Designing an antibody Fv against Arabidopsis NERD

The starting design pairs a heavy chain (HC) and a light chain (LC) in an antibody Fv: VH: QVQLVESGGGVVQPGRSLRLSCTASGFTFNDYDMHWVRQAPGKGLEWVAARSYDGRDKFYADSVKGRFTISRDNSKNILFLQMDSLRLEDTAVYYCARDLWADAFDIWGQGTLVTFSS VL: DIQMTQSPSSVSASVGDRVTITCRASQGIYFYLAWYQQKPGKAPKLLIYAASSLQSGVPSRFSGSGSGSDFTLTISSLQPEDFATYYCQQTNVFPYTFGGGTKVEHK

Its target is this sequence from zinc finger CCCH domain-containing protein 19 (NERD) of Arabidopsis thaliana: SDETMEWASKELLDLVVHMRRGDRSFLPMLEVQTLLLAYIKRYNLRDPRRKSQVICDSRLQNLFGKSHVGHFEMLNLLDSHFLK

The predicted pose of the binder on its target:
Amino acid sequence: SDETMEWASKELLDLVVHMRRGDRSFLPMLEVQTLLLAYIKRYNLRDPRRKSQVICDSRLQNLFGKSHVGHFEMLNLLDSHFLK
Amino acid sequence: QVQLVESGGGVVQPGRSLRLSCTASGFTFNDYDMHWVRQAPGKGLEWVAARSYDGRDKFYADSVKGRFTISRDNSKNILFLQMDSLRLEDTAVYYCARDLWADAFDIWGQGTLVTFSS
Amino acid sequence: DIQMTQSPSSVSASVGDRVTITCRASQGIYFYLAWYQQKPGKAPKLLIYAASSLQSGVPSRFSGSGSGSDFTLTISSLQPEDFATYYCQQTNVFPYTFGGGTKVEHK
Repeated sequence: SDETMEWASKELLDLVVHMRRGDRSFLPMLEVQTLLLAYIKRYNLRDPRRKSQVICDSRLQNLFGKSHVGHFEMLNLLDSHFLK
Repeated sequence: QVQLVESGGGVVQPGRSLRLSCTASGFTFNDYDMHWVRQAPGKGLEWVAARSYDGRDKFYADSVKGRFTISRDNSKNILFLQMDSLRLEDTAVYYCARDLWADAFDIWGQGTLVTFSS
Repeated sequence: DIQMTQSPSSVSASVGDRVTITCRASQGIYFYLAWYQQKPGKAPKLLIYAASSLQSGVPSRFSGSGSGSDFTLTISSLQPEDFATYYCQQTNVFPYTFGGGTKVEHK
């Protein structure tokens, strides 16, 4: 399918497809948040010195546009990645 | 050593406002997201609101959206809950809690009671 | 919102008993589940985080297990200080919802 016809941005779909082994089916916001937190745990992306921060890997940096994001900040930023 | 102390609870009339404070000590306050949790007498725990470590982001339970405002002053290590348009169902002990980054709330205050008079 | 169903609502038990409390989420929450102990007039105290990780200073008789949507708190040999109410909480997505509580009381 065409990216402009997809339910999510290219960056969010990259995360979803990675975590769901190729499945790009629509996920509601709640499920995407769950998936994002699982991703962060799997790759140990928590900042041990700043307990509220995530140290973005390349995928999350593409998604959020930052090398570090706050936990609540990234949940708020997810909204803009839902295209319909 | 690590401590959260709530204050500002009391007896109010329905429809009025109240401001709760939570003073933090013994840890670097602006490293942690913070929360308010309430417990009605004889009832279970209900999450109320969250405020990010830097104060930029906030979230509310549906039951309090539009009436409550969570804020923080990182220079003074204080978390606030402004409660407007109070209702009888807001009767509870209000706790502030420190977020162990999406795993749990590891430090809680002693709570401050909000009740009503007619 | 994720609903957390906790059972039983109360348990009558004696010192030395093995006590098991269950918590079920209305959808998968992976391991983002915490357990708290609360005594009358006191704030909740964290026991277990991330489903199975024991908080510092908590006795090893407490353990947590489960993942996905079904979780268990176990007290392997109940002590007098363990009579309290226990709550589970999901910490996966807002609102962070709690279970209804389980009161563990002296038989």

Every structure and binding effect here comes from a predictive model, not a measurement. Numbering is sequential along each chain; binder residues carry HC or LC, and unprefixed residues are the target's.

At the start, HC Trp101 lies against Ile40, Arg46, Lys51, Ser52, Val54 and His71, while HC Asp103 forms a salt bridge with Arg46. Several side chains, including HC Ala50, HC Phe59 and LC Phe94, surround Phe72. LC Tyr30, LC Phe31 and LC Tyr32 follow the helix from Thr34 to Lys41. Each round makes replacements in the best design so far, the incumbent, and is judged against it.

1. Problem: What does HC D57W, in CDR-H2, do? Solution: Computed binding is about level, and the start remains the incumbent. HC Asp57 touches Phe72 and hydrogen-bonds to Asn76 and the Glu73 backbone. Tryptophan rests against all three without those bonds, so added packing may offset the lost polar contacts.

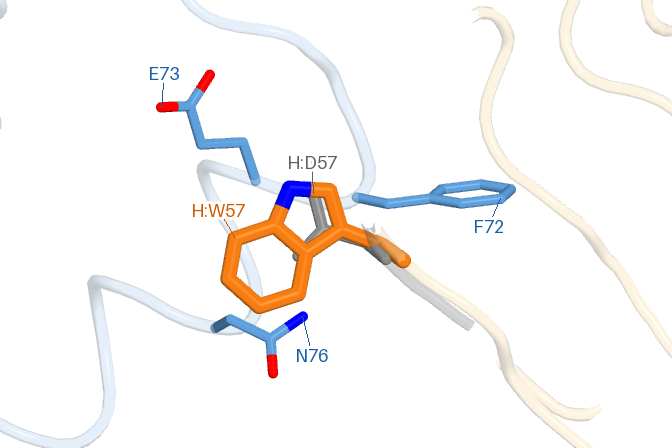
HC D57W beside Phe72, Glu73 and Asn76, with the old side chain gray, the new one orange and target residues blue. Here and below, any dashes link polar atoms that lie close in one sampled model; the text follows the consensus of the predictions, so the two can differ.

2. Problem: How does HC R51F, also in CDR-H2, fare? Solution: Computed binding goes down, so the start stays. HC Arg51 only grazes Phe72, and with phenylalanine the complex cannot be placed reliably, leaving no contacts to explain the loss.

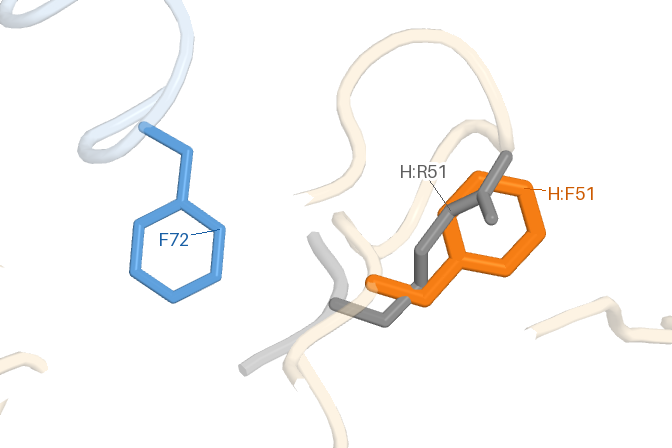
HC R51F, shown with Phe72.

3. Problem: What about HC R51L at the same position? Solution: Computed binding goes up sharply, making this the incumbent. Leucine, like arginine, hardly reaches Phe72. Elsewhere, HC Asp31 gains a salt bridge with Arg49, contact with Arg50 and a backbone hydrogen bond with Lys51, and HC Arg56 no longer sits near the like-charged Lys66, though a bond to Glu73 and contact with Gln33 disappear. The benefit seems indirect: an uncharged, nonaromatic side chain may seat the loops better.

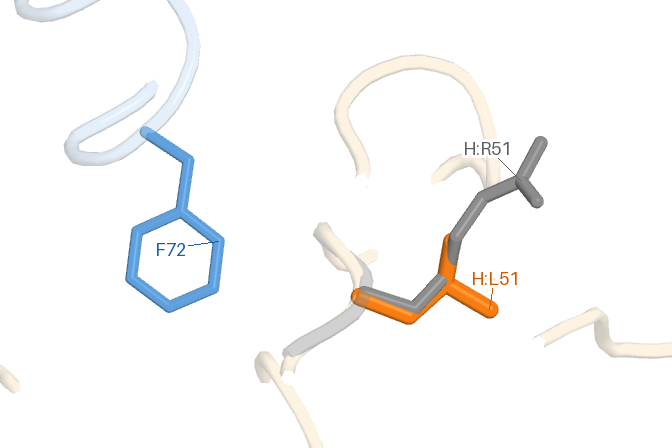
HC R51L, shown with Phe72.

4. Problem: What follows from HC L100N in CDR-H3? Solution: Computed binding goes far down, and the incumbent holds. HC Leu100 lies against Lys51, which asparagine scarcely meets, and the salt bridge from HC Asp31 to Arg49 is lost. A neutral amide probably gives up packing without offering a charge in return.

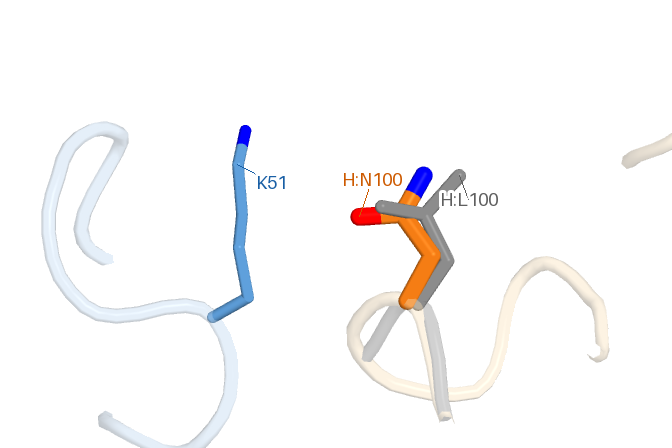
HC L100N, shown with Lys51.

5. Problem: How does HC L100E do alongside LC Y96L in CDR-L3? Solution: Computed binding drops steeply, and neither is kept. In the incumbent, HC Leu100 meets Lys51, and LC Tyr96 brushes His71 and Phe72. Glutamate could in principle pair with lysine, but no dependable structure emerges, and either replacement could be responsible.

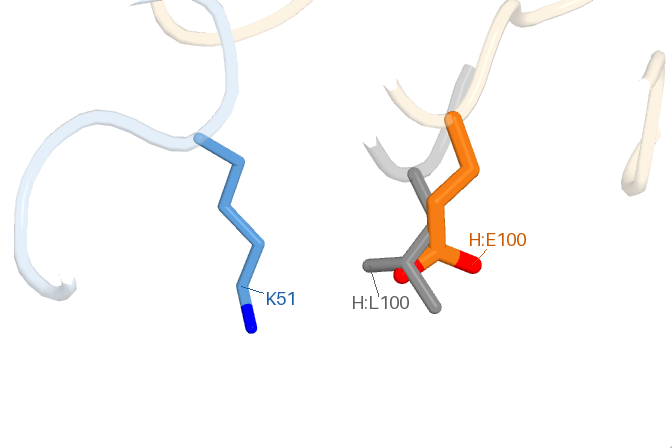
HC L100E, shown with Lys51.

6. Problem: What happens with HC A50M in CDR-H2 and LC Y30N in CDR-L1? Solution: The pair sends computed binding far down and is discarded. HC Ala50 had touched Phe72, and LC Tyr30 had covered Thr34 and Ala38. Methionine might crowd the first site or asparagine underfill the second, but the new arrangement is too uncertain to tell.

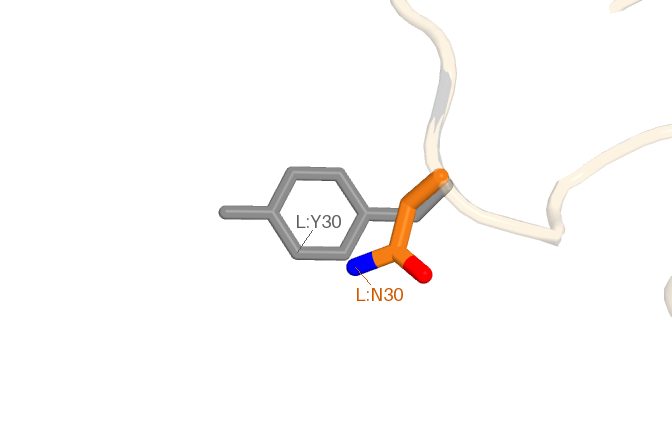
LC Y30N, with the old binder laid onto the new pose and no target residue near enough to draw.

7. Problem: What comes of HC L100D with LC A50D in CDR-L2? Solution: Computed binding goes up, and both join the incumbent. HC Asp100 exchanges leucine's packing against Lys51 for a salt bridge. LC Asp50 bridges to Lys41, where alanine had no steady contact. Packing against Lys41 shifts from LC Phe31 to LC Tyr32, and HC Tyr53 loses its hydrogen bond to Gln53. Matching lysines with acids plausibly explains the gain, though neither replacement is tested alone.

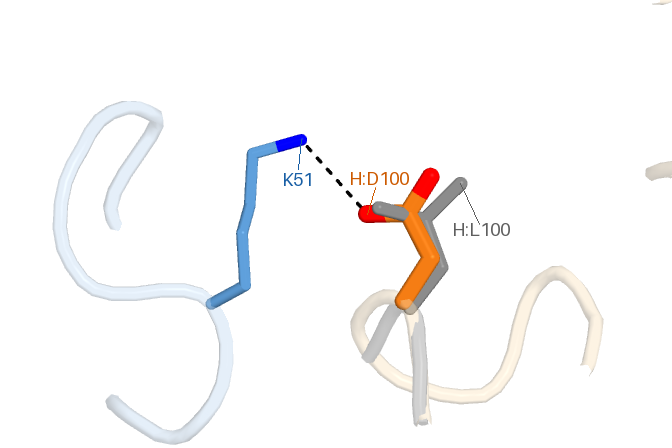
HC L100D, shown with Lys51.

8. Problem: Where does HC A50L/D100W lead? Solution: Computed binding goes down heavily, so the incumbent stays. HC Leu50 touches Phe72 as alanine did, but HC Trp100 gives up the salt bridge and only skims Lys51. Backbone bonds from HC Asn30 to Arg50 and HC Asp31 to Lys51 also vanish. Lost charge pairing, added bulk or both may outweigh the contacts gained elsewhere.

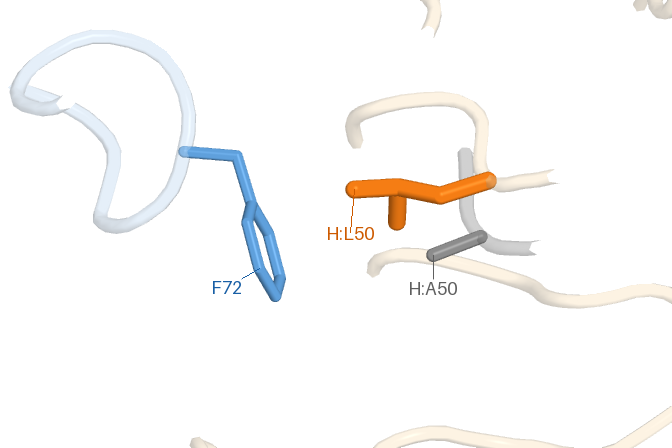
HC A50L, shown with Phe72.

9. Problem: What is the effect of HC D31V in CDR-H1 with LC Y32E in CDR-L1? Solution: A large fall in computed binding leaves the incumbent in place. HC Val31 keeps aspartate's backbone bonds to Lys51 and Ser52 but loses its salt bridge with Arg50. LC Glu32 still touches Leu37 and Lys41, trading tyrosine's bond to the Leu37 backbone for a bridge to Lys41. HC Asp100 also loses its bridge to Lys51, suggesting that the new charge pair cannot repay the losses along the target's basic loop.

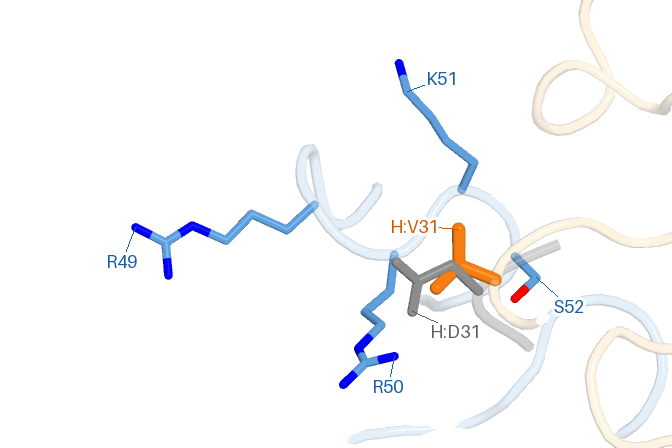
HC D31V, shown with Arg49, Arg50, Lys51 and Ser52.

10. Problem: How do HC L51Y and LC Y32F perform together? Solution: Computed binding goes down a long way, and both are dropped. HC Leu51 had little contact with Phe72, while LC Tyr32 lay against Leu37 and Lys41 and bonded to the Leu37 backbone. The variant has no trustworthy pose. A ring at HC position 51 may fit poorly, as round 2 suggests, but removing the LC tyrosine's hydroxyl could also matter.

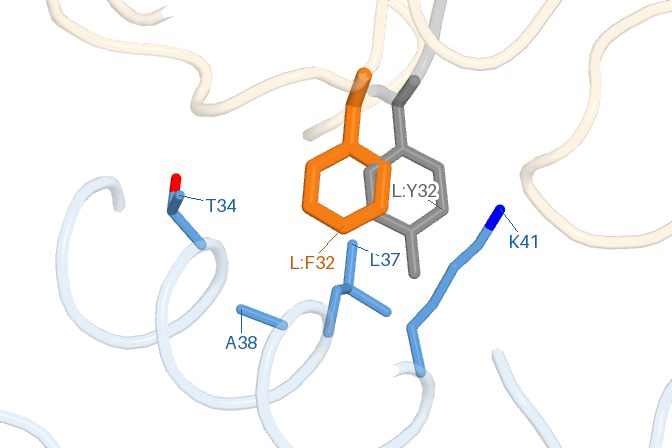
LC Y32F, shown with Thr34, Leu37, Ala38 and Lys41.

11. Problem: What does LC F31S/Y32W do in CDR-L1? Solution: Computed binding goes up, and the pair is carried forward. LC Ser31 hydrogen-bonds to Lys41, which phenylalanine was only grazing. LC Trp32 loses tyrosine's bond to the Leu37 backbone but keeps the packing against Leu37 and Lys41 and extends it to Arg46. A small polar group beside a broad ring appears to suit these long, charged side chains, although the contributions cannot be separated.

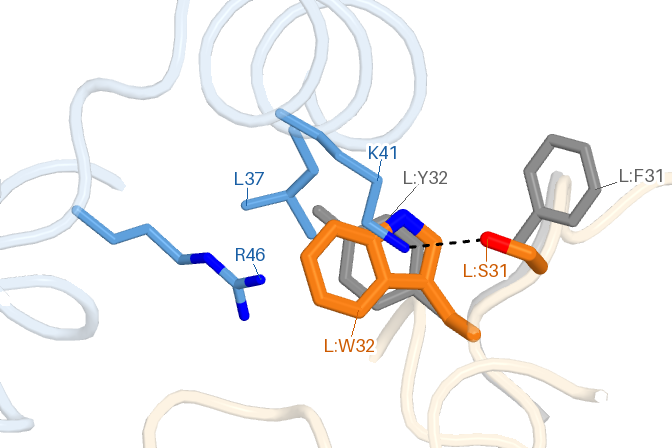
LC F31S/Y32W, shown with Leu37, Lys41 and Arg46.

12. Problem: And HC Y32W, in CDR-H1? Solution: Computed binding hardly moves, so HC Tyr32 stays. Either ring rests against Lys51. Elsewhere, contacts with Gln53 and Leu30 appear while HC Trp101 loses a backbone bond to Lys51, so the larger ring seems to add nothing overall.

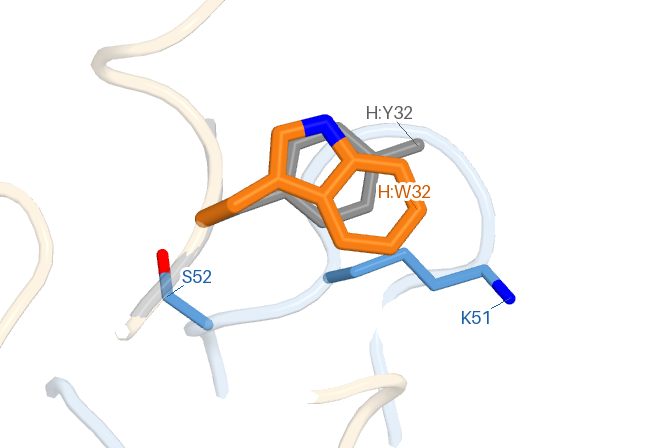
HC Y32W, shown with Lys51 and Ser52.

13. Problem: What results from HC A50Y/W101T, spanning CDR-H2 and CDR-H3? Solution: Computed binding goes down sharply, and the incumbent stands. HC Ala50 had adjoined Phe72, and HC Trp101 had reached across Leu37, Ile40, Arg46, Lys51 through Val54, and His71. The variant cannot be positioned with confidence. Threonine probably cannot fill the tryptophan's space, and tyrosine may crowd Phe72.

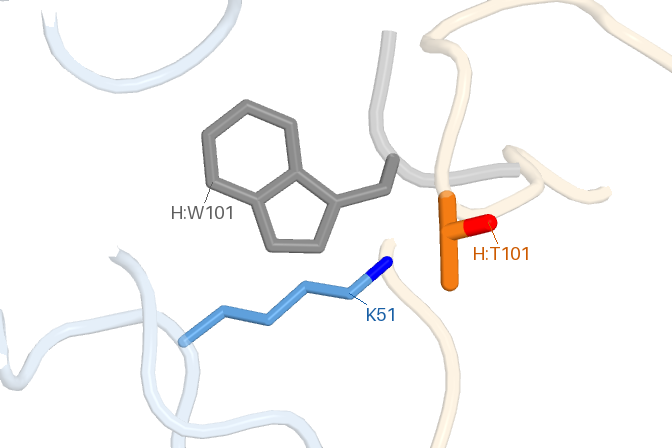
HC W101T, shown with Lys51 and the old binder laid onto the new pose.

14. Problem: How does HC L51M/F59Y, in CDR-H2, compare? Solution: Computed binding is essentially unchanged, and neither is adopted. HC Met51, like leucine, only brushes Phe72. HC Phe59 touches Phe72 and Asn76; tyrosine keeps the Phe72 packing and adds hydrogen bonds to both backbones and the Asn76 side chain. These may merely repay the cost of taking a hydroxyl out of water.

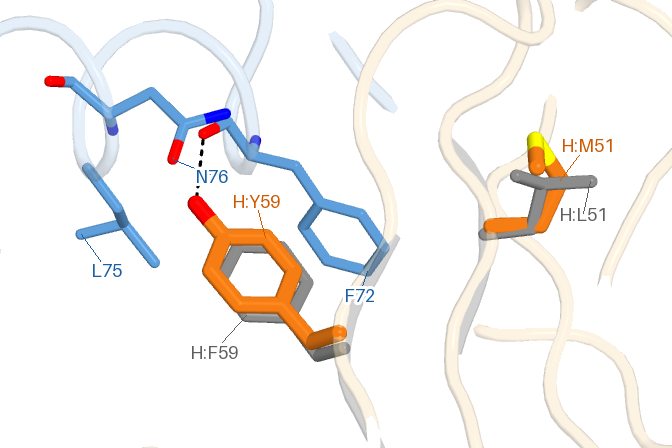
HC L51M/F59Y, shown with Phe72, Leu75 and Asn76.

The best design comes from round 11 and carries HC R51L/L100D and LC F31S/Y32W/A50D, with a confidently modelled interface and computed binding far above the start's: VH: QVQLVESGGGVVQPGRSLRLSCTASGFTFNDYDMHWVRQAPGKGLEWVAALSYDGRDKFYADSVKGRFTISRDNSKNILFLQMDSLRLEDTAVYYCARDDWADAFDIWGQGTLVTFSS VL: DIQMTQSPSSVSASVGDRVTITCRASQGIYSWLAWYQQKPGKAPKLLIYDASSLQSGVPSRFSGSGSGSDFTLTISSLQPEDFATYYCQQTNVFPYTFGGGTKVEHK

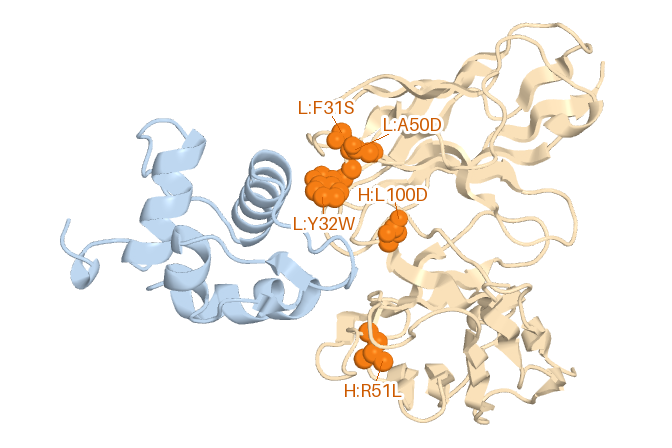
The whole final complex, with the target pale blue, the binder pale orange and side chains that differ from the start as orange spheres.

The predictions favor acids facing this target's basic residues: HC Asp31 at Arg49 and Arg50, HC Asp100 at Lys51, HC Asp103 at Arg46 and LC Asp50 at Lys41. Aromatic rings supply the packing, with HC Trp101 at the center, LC Tyr30 and LC Trp32 along the helix beside the small, polar LC Ser31, and HC Phe59 and LC Phe94 around Phe72. HC position 51 does best with an uncharged, nonaromatic side chain such as leucine, despite scarcely meeting the target.

The predictions argue against arginine or a ring at HC position 51 and asparagine at HC position 100. On the weaker evidence of paired replacements, they also discourage enlarging HC Ala50, shrinking HC Trp101 or LC Tyr30, and removing the acids that face the basic loop. Charge alone is no guarantee: both variants that introduce glutamate have much lower computed binding.